The target is a bacterial ParE-like toxin domain-containing protein, represented by this sequence: MKSSTTQRFRERLAALPERIQREARESYRLFLTAPHSSSLRFKRVNRKRPYYSARVGRNYRVLGMLEDVTINWFWIGPHDEYDRLVAALN

The starting antibody Fv, numbered sequentially along each chain, is: VH: EVQLVQSGAEVKKPGSSVKVSCKASGGTLGLDIVSWVRQAPGQGLEWMGGIVSNFGSANYAQKFQGRVTITADESTSTAYMELSSLRSEDTAVYYCARDLLTSLERDISWGQGTLVTVSS VL: NFMLTQPHSVSESPGKTVTISCTRSSGSIGDQYVIWYQQRPGSAPTTVIYRDDERPSGVPDRFSGSIDSSSNSASLTISGLKTEDEADYYCQSFDRSSGEEVFGGGTKLTVL

The predicted pose of the binder on its target:
């Protein structure tokens, strides 16, 4: 499974606390080698469209969309913001 | 800089439908959450539903399920709320509200409101 | 769904401090962040507190928000009250189980 990020994702990541940026880099490296590691909680979050989520640290999430064999990560944020966004994904 | 401009006031008869528009200036709706909230005269705020434009899907309060349809047109940066089978108790000011969740701003922007009056 | 309960009205003198409560009926107030709005008569609401305790740009620092897990409530505190603060105030939170946003009933603040 390949992985990429959007420009908007990278801008958002750069605006987060440095600790979260480090945790995101660690999660990214783990995803490349062990995407089904239990610490990532990598999962599909919509039945009809191929949206996926994973964890960054305790309280952050990332959202991506699978196209072919590549997850394109387009959003990162706190868990409570994530909950509001995924409510619209149904 | 983000402003929401809503369509003008409407007077409707019971049993009809109304469709209110909400246009964002200064950018696209993107991954922001656009909510529709109404306020009957002298009453509080009531959430009706919301949409994320890029996802193309909406969620609704159970109270309005089946009567409300929320859509967005990303090309015009406009969200819409349509309420059908209008009754007198649907008389209210209808607001759109944009959670700037996907920008670096930490705020919710509100439209000016649209008065919908339902009377026979 | 849970409910958010606010006092119907509060009043206080200019220069004093008022606190408006927002109590969650079931589940933890800490499960989801709370937003506070100010609404003056005839106007759309505006945000005074985002994510429990963050002030949007332009909101005076005399507005503050807090969470109290022991009483299962959020609070909006306004210090140094001014007559312009006379308005209705609403709290809002999110119900993860239903996917719905929930508003409090609103509080009318009178500055006497």
């Amino acid at each position: 499974m390949k992985s990429s990020t959007t420009q908007r994702f990278r801008e958002r990541l750069a605006a987060l606390p440095e600790r979260i940026q480090r945790e995101a880099r660690e999660s990214y490296r783990l995803f490349l080698t062990a995407p089904h590691s239990s610490s990532l909680r990598f999962k599909r979050v919509n039945r009809k469209r191929p949206y996926y989520s994973a964890r960054v640290g305790r309280n952050y999430r990332v959202l991506g969309m699978l196209e072919d064999v590549t997850i394109n990560w387009f959003w990162i944020g706190p868990h409570d913001e994530y909950d509001r966004l995924v409510a619209a994904l149904n | 800089e983000v402003q929401l401009v809503q369509s003008g006031a409407e007077v409707k008869k019971p049993g009809s439908s109304v469709k209110v528009s909400c246009k964002a200036s200064g950018g696209t709706l993107g991954l922001d959450i656009v909510s529709w909230v109404r306020q009957a005269p002298g009453q509080g705020l009531e959430w009706m539903g919301g949409i994320v434009s890029n996802f193309g899907s909406a969620n609704y309060a159970q109270k309005f399920q089946g009567r409300v349809t929320i859509t967005a047109d990303e090309s015009t940066s406009t969200a819409y709320m349509e309420l059908s089978s209008l009754r007198s108790e649907d008389t209210a000011v209808y607001y759109c509200a944009r959670d700037l969740l996907t920008s670096l701003e930490r705020d919710i922007s509100w439209g000016q409101g649209t008065l919908v009056t339902v009377s026979s | 769904n849970f409910m958010l309960t606010q006092p119907h009205s509060v009043s206080e003198s200019p220069g004093k401090t008022v606190t408006i409560s927002c109590t969650r009926s079931s589940g933890s107030i800490g499960d989801q962040y709370v937003i506070w709005y100010q609404q003056r008569p005839g106007s759309a609401p505006t945000t005074v507190i985002y994510r429990d305790d963050e002030r949007p740009s332009g909101v005076p620092d005399r507005f503050s928000g807090s969470i109290d897990s022991s009483s299962n409530s959020a609070s909006l505190t306004i210090s140094g009250l001014k007559t312009e603060d006379e308005a209705d105030y609403y709290c809002q939170s999110f119900d993860r189980s239903s996917g719905e946003e929930v508003f409090g009933g609103g509080t009318k603040l009178t500055v006497l």

All structures and effects described here are computed predictions, not measurements, and real binding may differ.

The first round makes light-chain Y33E in CDR-L1, where the tyrosine rests against Asp80 and Arg84 on a target helix. The predicted effect is neutral, and the starting design is retained. The glutamate forms a salt bridge with Arg84 and a backbone hydrogen bond with Asp80, while heavy-chain Arg106 ends up near the like-charged Arg84. The new attraction may simply offset this repulsion and the loss of the ring.

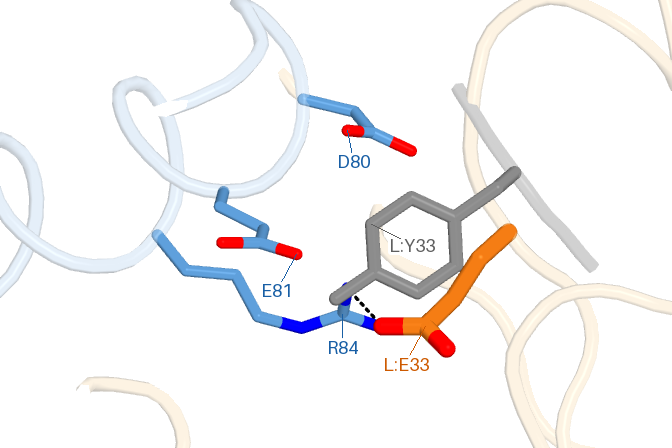
Light-chain Y33E is shown with the old side chain in gray, the new one in orange, and target Asp80, Glu81 and Arg84 in blue. In every panel, a dashed line is a polar contact in that particular model; some don't hold up in repeat predictions, and the text doesn't count them.

Heavy-chain R106W replaces a CDR-H3 arginine that has no consistent contact with the target. The mutation is predicted to destabilize the complex severely and is dropped. The variant cannot be placed reliably on the target, so no contacts explain the result, although a bulky indole might disturb the shape of the loop.

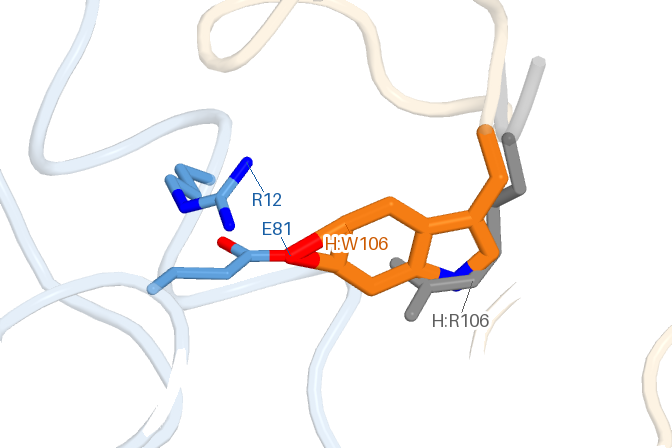
Heavy-chain R106W is shown with target Arg12 and Glu81.

In CDR-L3, light-chain F94E puts an acid in place of a ring that lies across target Asp83, Arg84 and Ala87. The predicted effect is strongly negative, and the phenylalanine stays. No dependable binding geometry emerges. A plausible reason is that a carboxylate pays heavily for shedding water in this spot, even with Arg84 nearby.

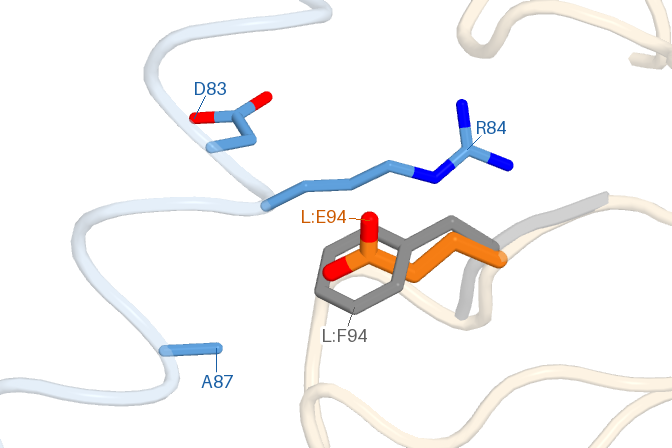
Light-chain F94E is overlaid on the earlier design's pose, beside target Asp83, Arg84 and Ala87.

Light-chain F94K gives the opposite charge to the same position, again replacing the ring against target Asp83, Arg84 and Ala87. This too is expected to hurt greatly and is discarded. The arrangement of the complex is again uncertain, but since both charges fare badly, the position probably needs a nonpolar side chain.

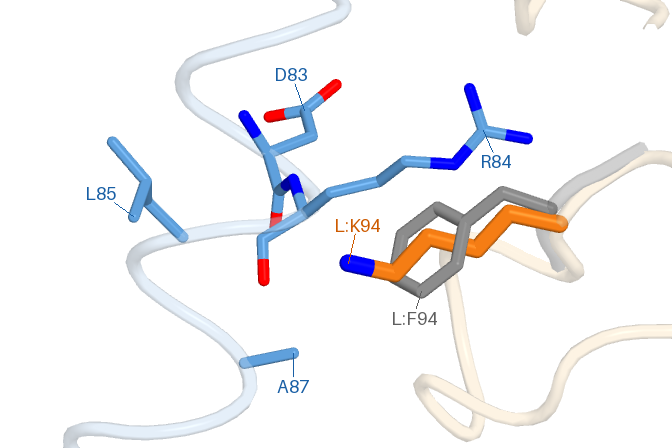
Light-chain F94K is overlaid on the earlier design's pose, beside target Asp83, Arg84, Leu85 and Ala87.

Heavy-chain G56H adds a side chain to CDR-H2, where glycine only grazes Arg49 in a target loop. Predicted stability is essentially unchanged, so the glycine is kept. The histidine lies against Arg49, hydrogen-bonds to it and makes a backbone hydrogen bond with target Lys48, while heavy-chain Phe55 loses touch with target Ala88. The added bonds may be worth little more than the bonds to water they replace.

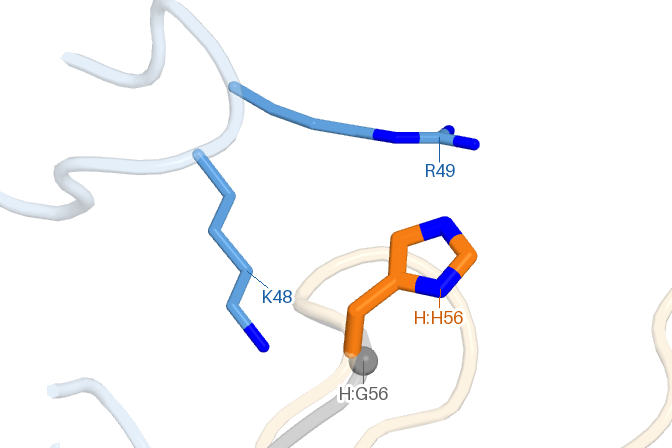
Heavy-chain G56H is shown near target Lys48 and Arg49, with the old binder overlaid on the new pose.

With light-chain F94L, leucine takes the place of the ring that contacts target Asp83, Arg84 and Ala87. The mutation is expected neither to help nor to hurt, and it is not adopted. Leucine reaches the same residues, although some heavy-chain contacts shift. Set beside the glutamate and lysine variants, this suggests that hydrophobic bulk matters here more than aromaticity.

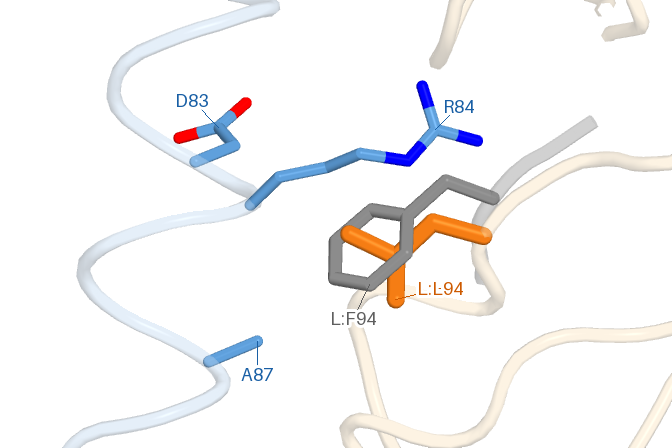
Light-chain F94L appears with target Asp83, Arg84 and Ala87.

The next round, light-chain Y33R, returns to the tyrosine lying against target Asp80 and Arg84. It is predicted to stabilize the complex greatly, and this variant becomes the best design so far. The arginine still touches Asp80, adds a backbone hydrogen bond to it and forms salt bridges with both Asp80 and target Glu81. A long cationic side chain seems to suit these adjacent acids, offering a charge pairing with them that neither tyrosine nor glutamate can.

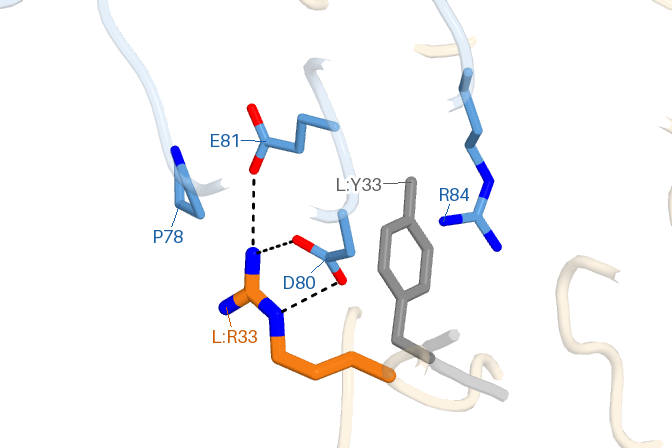
Light-chain Y33R appears with target Pro78, Asp80, Glu81 and Arg84.

Heavy-chain S57V alters a CDR-H2 serine that hydrogen-bonds to the backbone of target Ala88, near the end of the helix. The predicted effect is large and negative, so the serine is retained. Valine touches Ala88 but cannot supply the bond, and heavy-chain Phe55 loses its contact there. Light-chain Arg33 also gives up part of its hold on target Asp80. Carbonyls at the end of a helix lack their usual partners, which may be why a small hydroxyl donor fits.

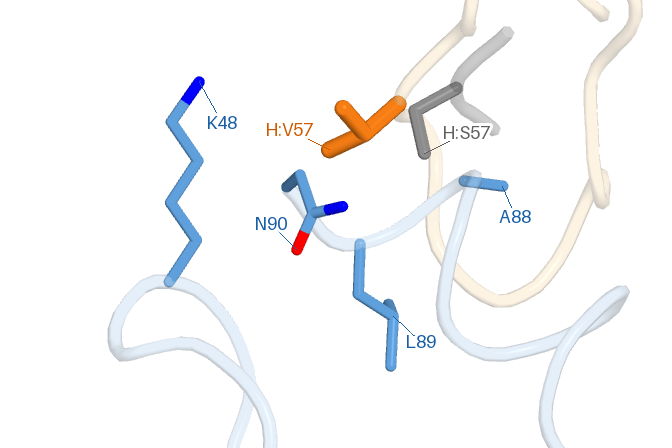
Heavy-chain S57V is drawn with target Lys48, Ala88, Leu89 and Asn90.

Light-chain Q32Y exchanges a CDR-L1 glutamine that touches target Asp80 and hydrogen-bonds to Asp83. No appreciable change in stability is predicted, and the mutation is left behind. Tyrosine preserves both interactions and adds packing against Asp83, while light-chain Arg51 loses a salt bridge to Asp80. The phenol apparently does much the same job as the amide.

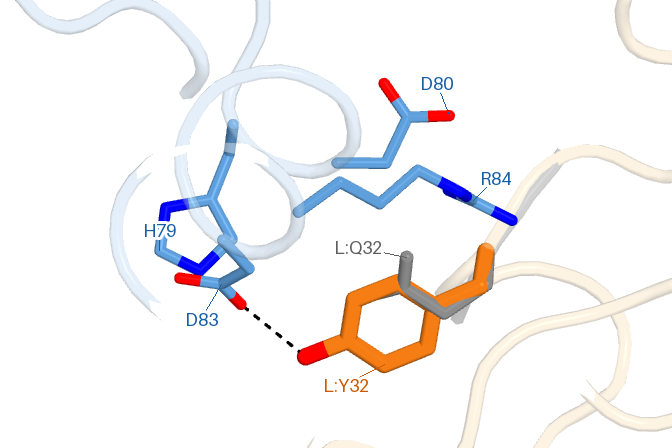
Light-chain Q32Y is drawn with target His79, Asp80, Asp83 and Arg84.

Light-chain E101F replaces a CDR-L3 glutamate that lies against target Arg84 and forms a salt bridge with it. The mutation is expected to hurt and is not kept. Phenylalanine maintains the contact without the charge pairing, and light-chain Arg33 loses its polar links to target Asp80. Heavy-chain Asp99 picks up a salt bridge to Arg84, but this seems an inadequate substitute.

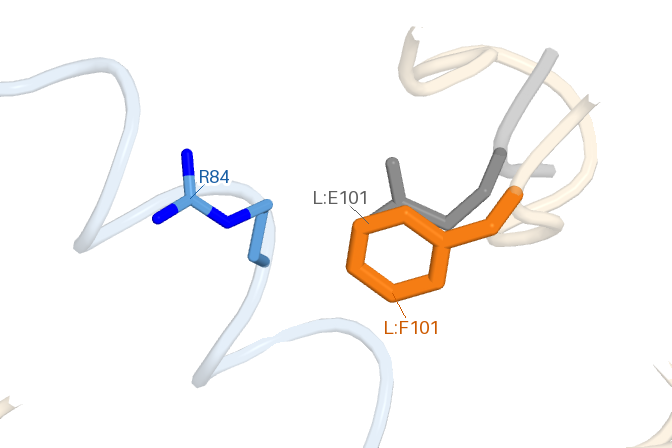
Light-chain E101F is shown beside target Arg84.

Heavy-chain S57E revisits the serine bonded to the backbone of target Ala88. Glutamate is predicted to destabilize the complex, though less than valine, and the serine again stays. The new residue forms a salt bridge with target Lys48 and a backbone hydrogen bond with Asn90, but the Ala88 bond disappears, as do the salt bridges of light-chain Arg33. Both replacements lack the hydroxyl donor, and the polar contacts of glutamate may partly cushion that loss.

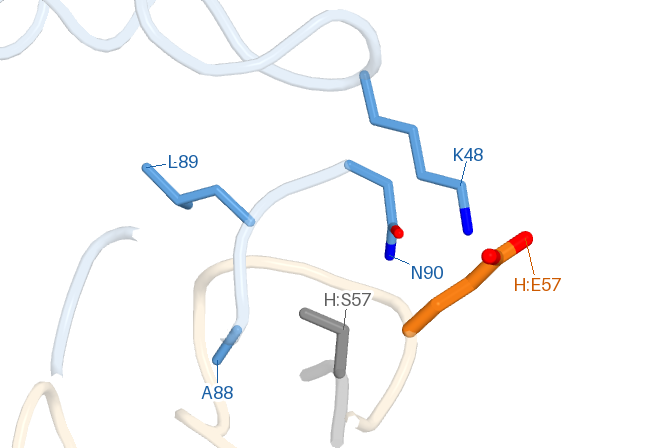
Heavy-chain S57E is shown beside target Lys48, Ala88, Leu89 and Asn90.

In CDR-H3, heavy-chain L101H changes a leucine that contacts target Glu81 and Leu85 and has a backbone hydrogen bond with Arg12. The predicted effect is positive, and the mutation joins light-chain Y33R in the best design so far. Histidine keeps only the Leu85 contact and now meets Trp75 on a target strand. Its flat, polar ring may fit better beside the indole, although several light-chain contacts lapse, so the contacts explain the gain only in part.

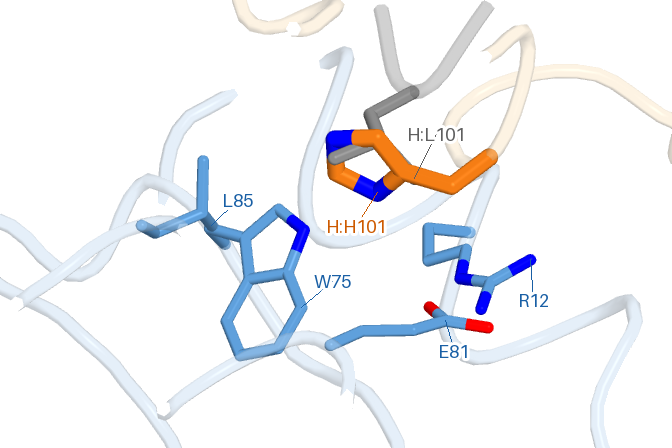
Heavy-chain L101H appears with target Arg12, Trp75, Glu81 and Leu85.

Light-chain R33S shortens the arginine, which at this stage touches target Pro78 and Asp80 and pairs with the charges of Asp80 and Glu81. The change is expected to hurt, so arginine is carried forward. Serine still hydrogen-bonds to Asp80, and light-chain Arg51 regains a salt bridge to that residue, but position 33 loses its own salt bridges and packing. This supports the inference that reach and positive charge give arginine its advantage.

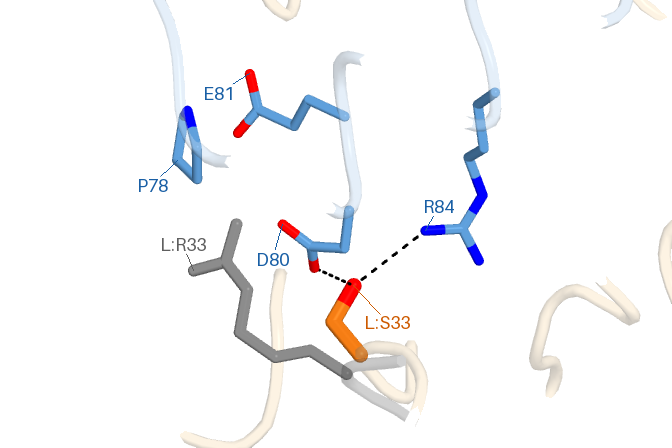
Light-chain R33S appears with target Pro78, Asp80, Glu81 and Arg84.

Light-chain G99W installs a large ring in CDR-L3, where glycine only brushes target Ala87. The predicted effect is negligible, and the best design so far stands. Tryptophan settles against target Asp83 and Ala87 without altering other contacts. The position seems to have room to spare, but the contacts do not show why the extra packing brings no benefit.

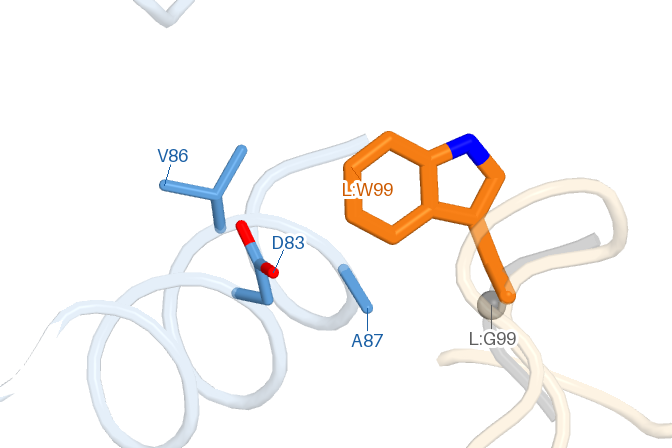
Light-chain G99W is drawn with target Asp83, Val86 and Ala87.

Heavy-chain F55H concerns a CDR-H2 phenylalanine that sits among target Tyr51, Phe74, Leu85, Ala88 and Leu89 and makes a backbone hydrogen bond with Arg49. It is predicted to destabilize the complex markedly and is set aside. Histidine hydrogen-bonds to Tyr51 but touches only that residue and Leu89, and heavy-chain Ser57 loses its bond to Ala88. The smaller, more polar ring probably fills this hydrophobic patch between the strands and the helix poorly.

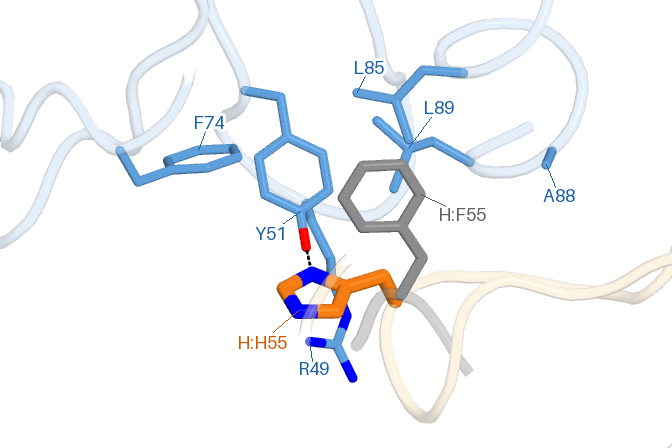
Heavy-chain F55H is drawn with target Arg49, Tyr51, Phe74, Leu85, Ala88 and Leu89.

In CDR-L2, light-chain R51H replaces an arginine that forms a salt bridge with target Glu81 but also lies near the positive charge of target Arg84. The complex is expected to be about as stable as before, and the arginine remains. Histidine simply rests against Glu81. An attraction and a repulsion disappear together, and the two may roughly cancel.

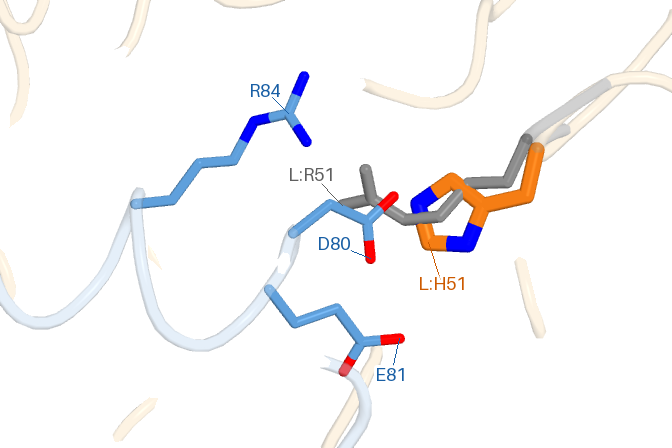
Light-chain R51H is shown with target Asp80, Glu81 and Arg84.

Heavy-chain T102D introduces an acid into CDR-H3, where threonine makes only marginal contact with target Trp75. The mutation is expected to help and is incorporated into the best design so far. Aspartate forms a salt bridge with target Arg8 and a backbone hydrogen bond with Arg12, against which heavy-chain Leu104 now rests. Light-chain Arg51 is also no longer close to target Arg84. The likely benefit is that a negative charge ties the loop to this basic helical surface.

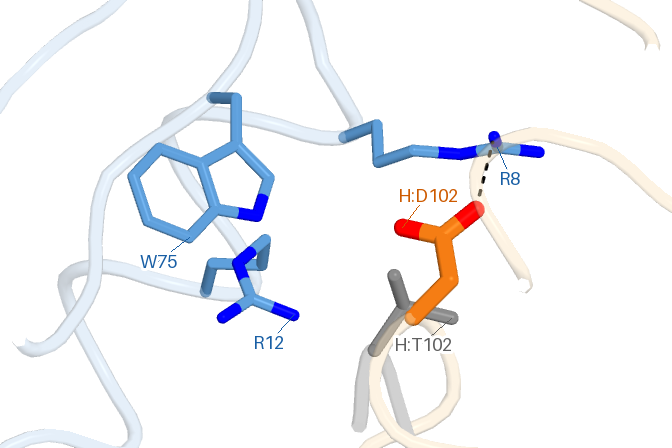
Heavy-chain T102D is shown with target Arg8, Arg12 and Trp75.

Heavy-chain V52I adds a carbon to a CDR-H2 valine that touches target Ala88. The predicted effect is negative, and valine is retained. Isoleucine reaches target Leu85 as well, and heavy-chain Asp102 gains a salt bridge to target Arg12. However, heavy-chain Phe55 loses contact with Ala88, and light-chain Arg51 again approaches target Arg84. The larger side chain may crowd a patch that is already well filled.

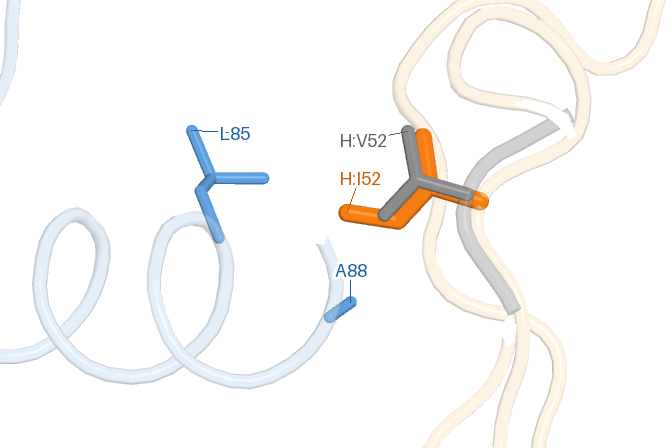
Heavy-chain V52I is shown with target Leu85 and Ala88.

The best design overall combines light-chain Y33R with heavy-chain L101H/T102D. Its interface is modelled with confidence, and its complex is predicted to be far more stable than that of the starting design. Its sequence is: VH: EVQLVQSGAEVKKPGSSVKVSCKASGGTLGLDIVSWVRQAPGQGLEWMGGIVSNFGSANYAQKFQGRVTITADESTSTAYMELSSLRSEDTAVYYCARDLHDSLERDISWGQGTLVTVSS VL: NFMLTQPHSVSESPGKTVTISCTRSSGSIGDQRVIWYQQRPGSAPTTVIYRDDERPSGVPDRFSGSIDSSSNSASLTISGLKTEDEADYYCQSFDRSSGEEVFGGGTKLTVL

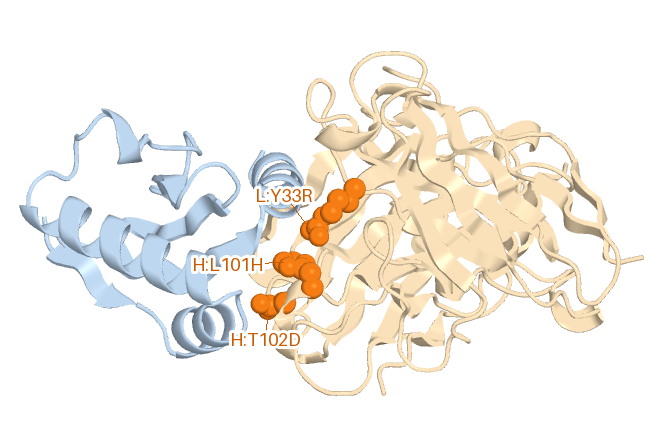
The whole final complex is shown with the target in pale blue, the binder in pale orange and the side chains that differ from the start as orange spheres.

Taken together, the predictions favor a binder that covers the target's hydrophobic patch and matches the charges around it. Heavy-chain position 55 is best served by a large nonpolar ring against target Tyr51, Phe74, Leu85, Ala88 and Leu89, flanked by a compact valine at 52 and a small hydrogen-bond donor at 57. Heavy-chain Leu31 and Ile33 add packing but are not varied here. In CDR-H3, the favored residues are histidine at 101, against target Trp75 and Leu85, and an acid at 102, facing target Arg8 and Arg12.

Along the charged stretch of the target helix, the predictions favor arginine at light-chain 33 for Asp80 and Glu81, an acid at light-chain 101 for Arg84, and phenylalanine or leucine at light-chain 94. Light-chain Gln32 and Arg96 provide polar partners for target Asp83. The changes to avoid are a charge at light-chain 94, a smaller polar ring at heavy-chain 55, loss of the hydroxyl at heavy-chain 57, extra bulk at heavy-chain 52 and tryptophan at heavy-chain 106. Added contact alone, as at heavy-chain 56 or light-chain 99, brings no predicted gain.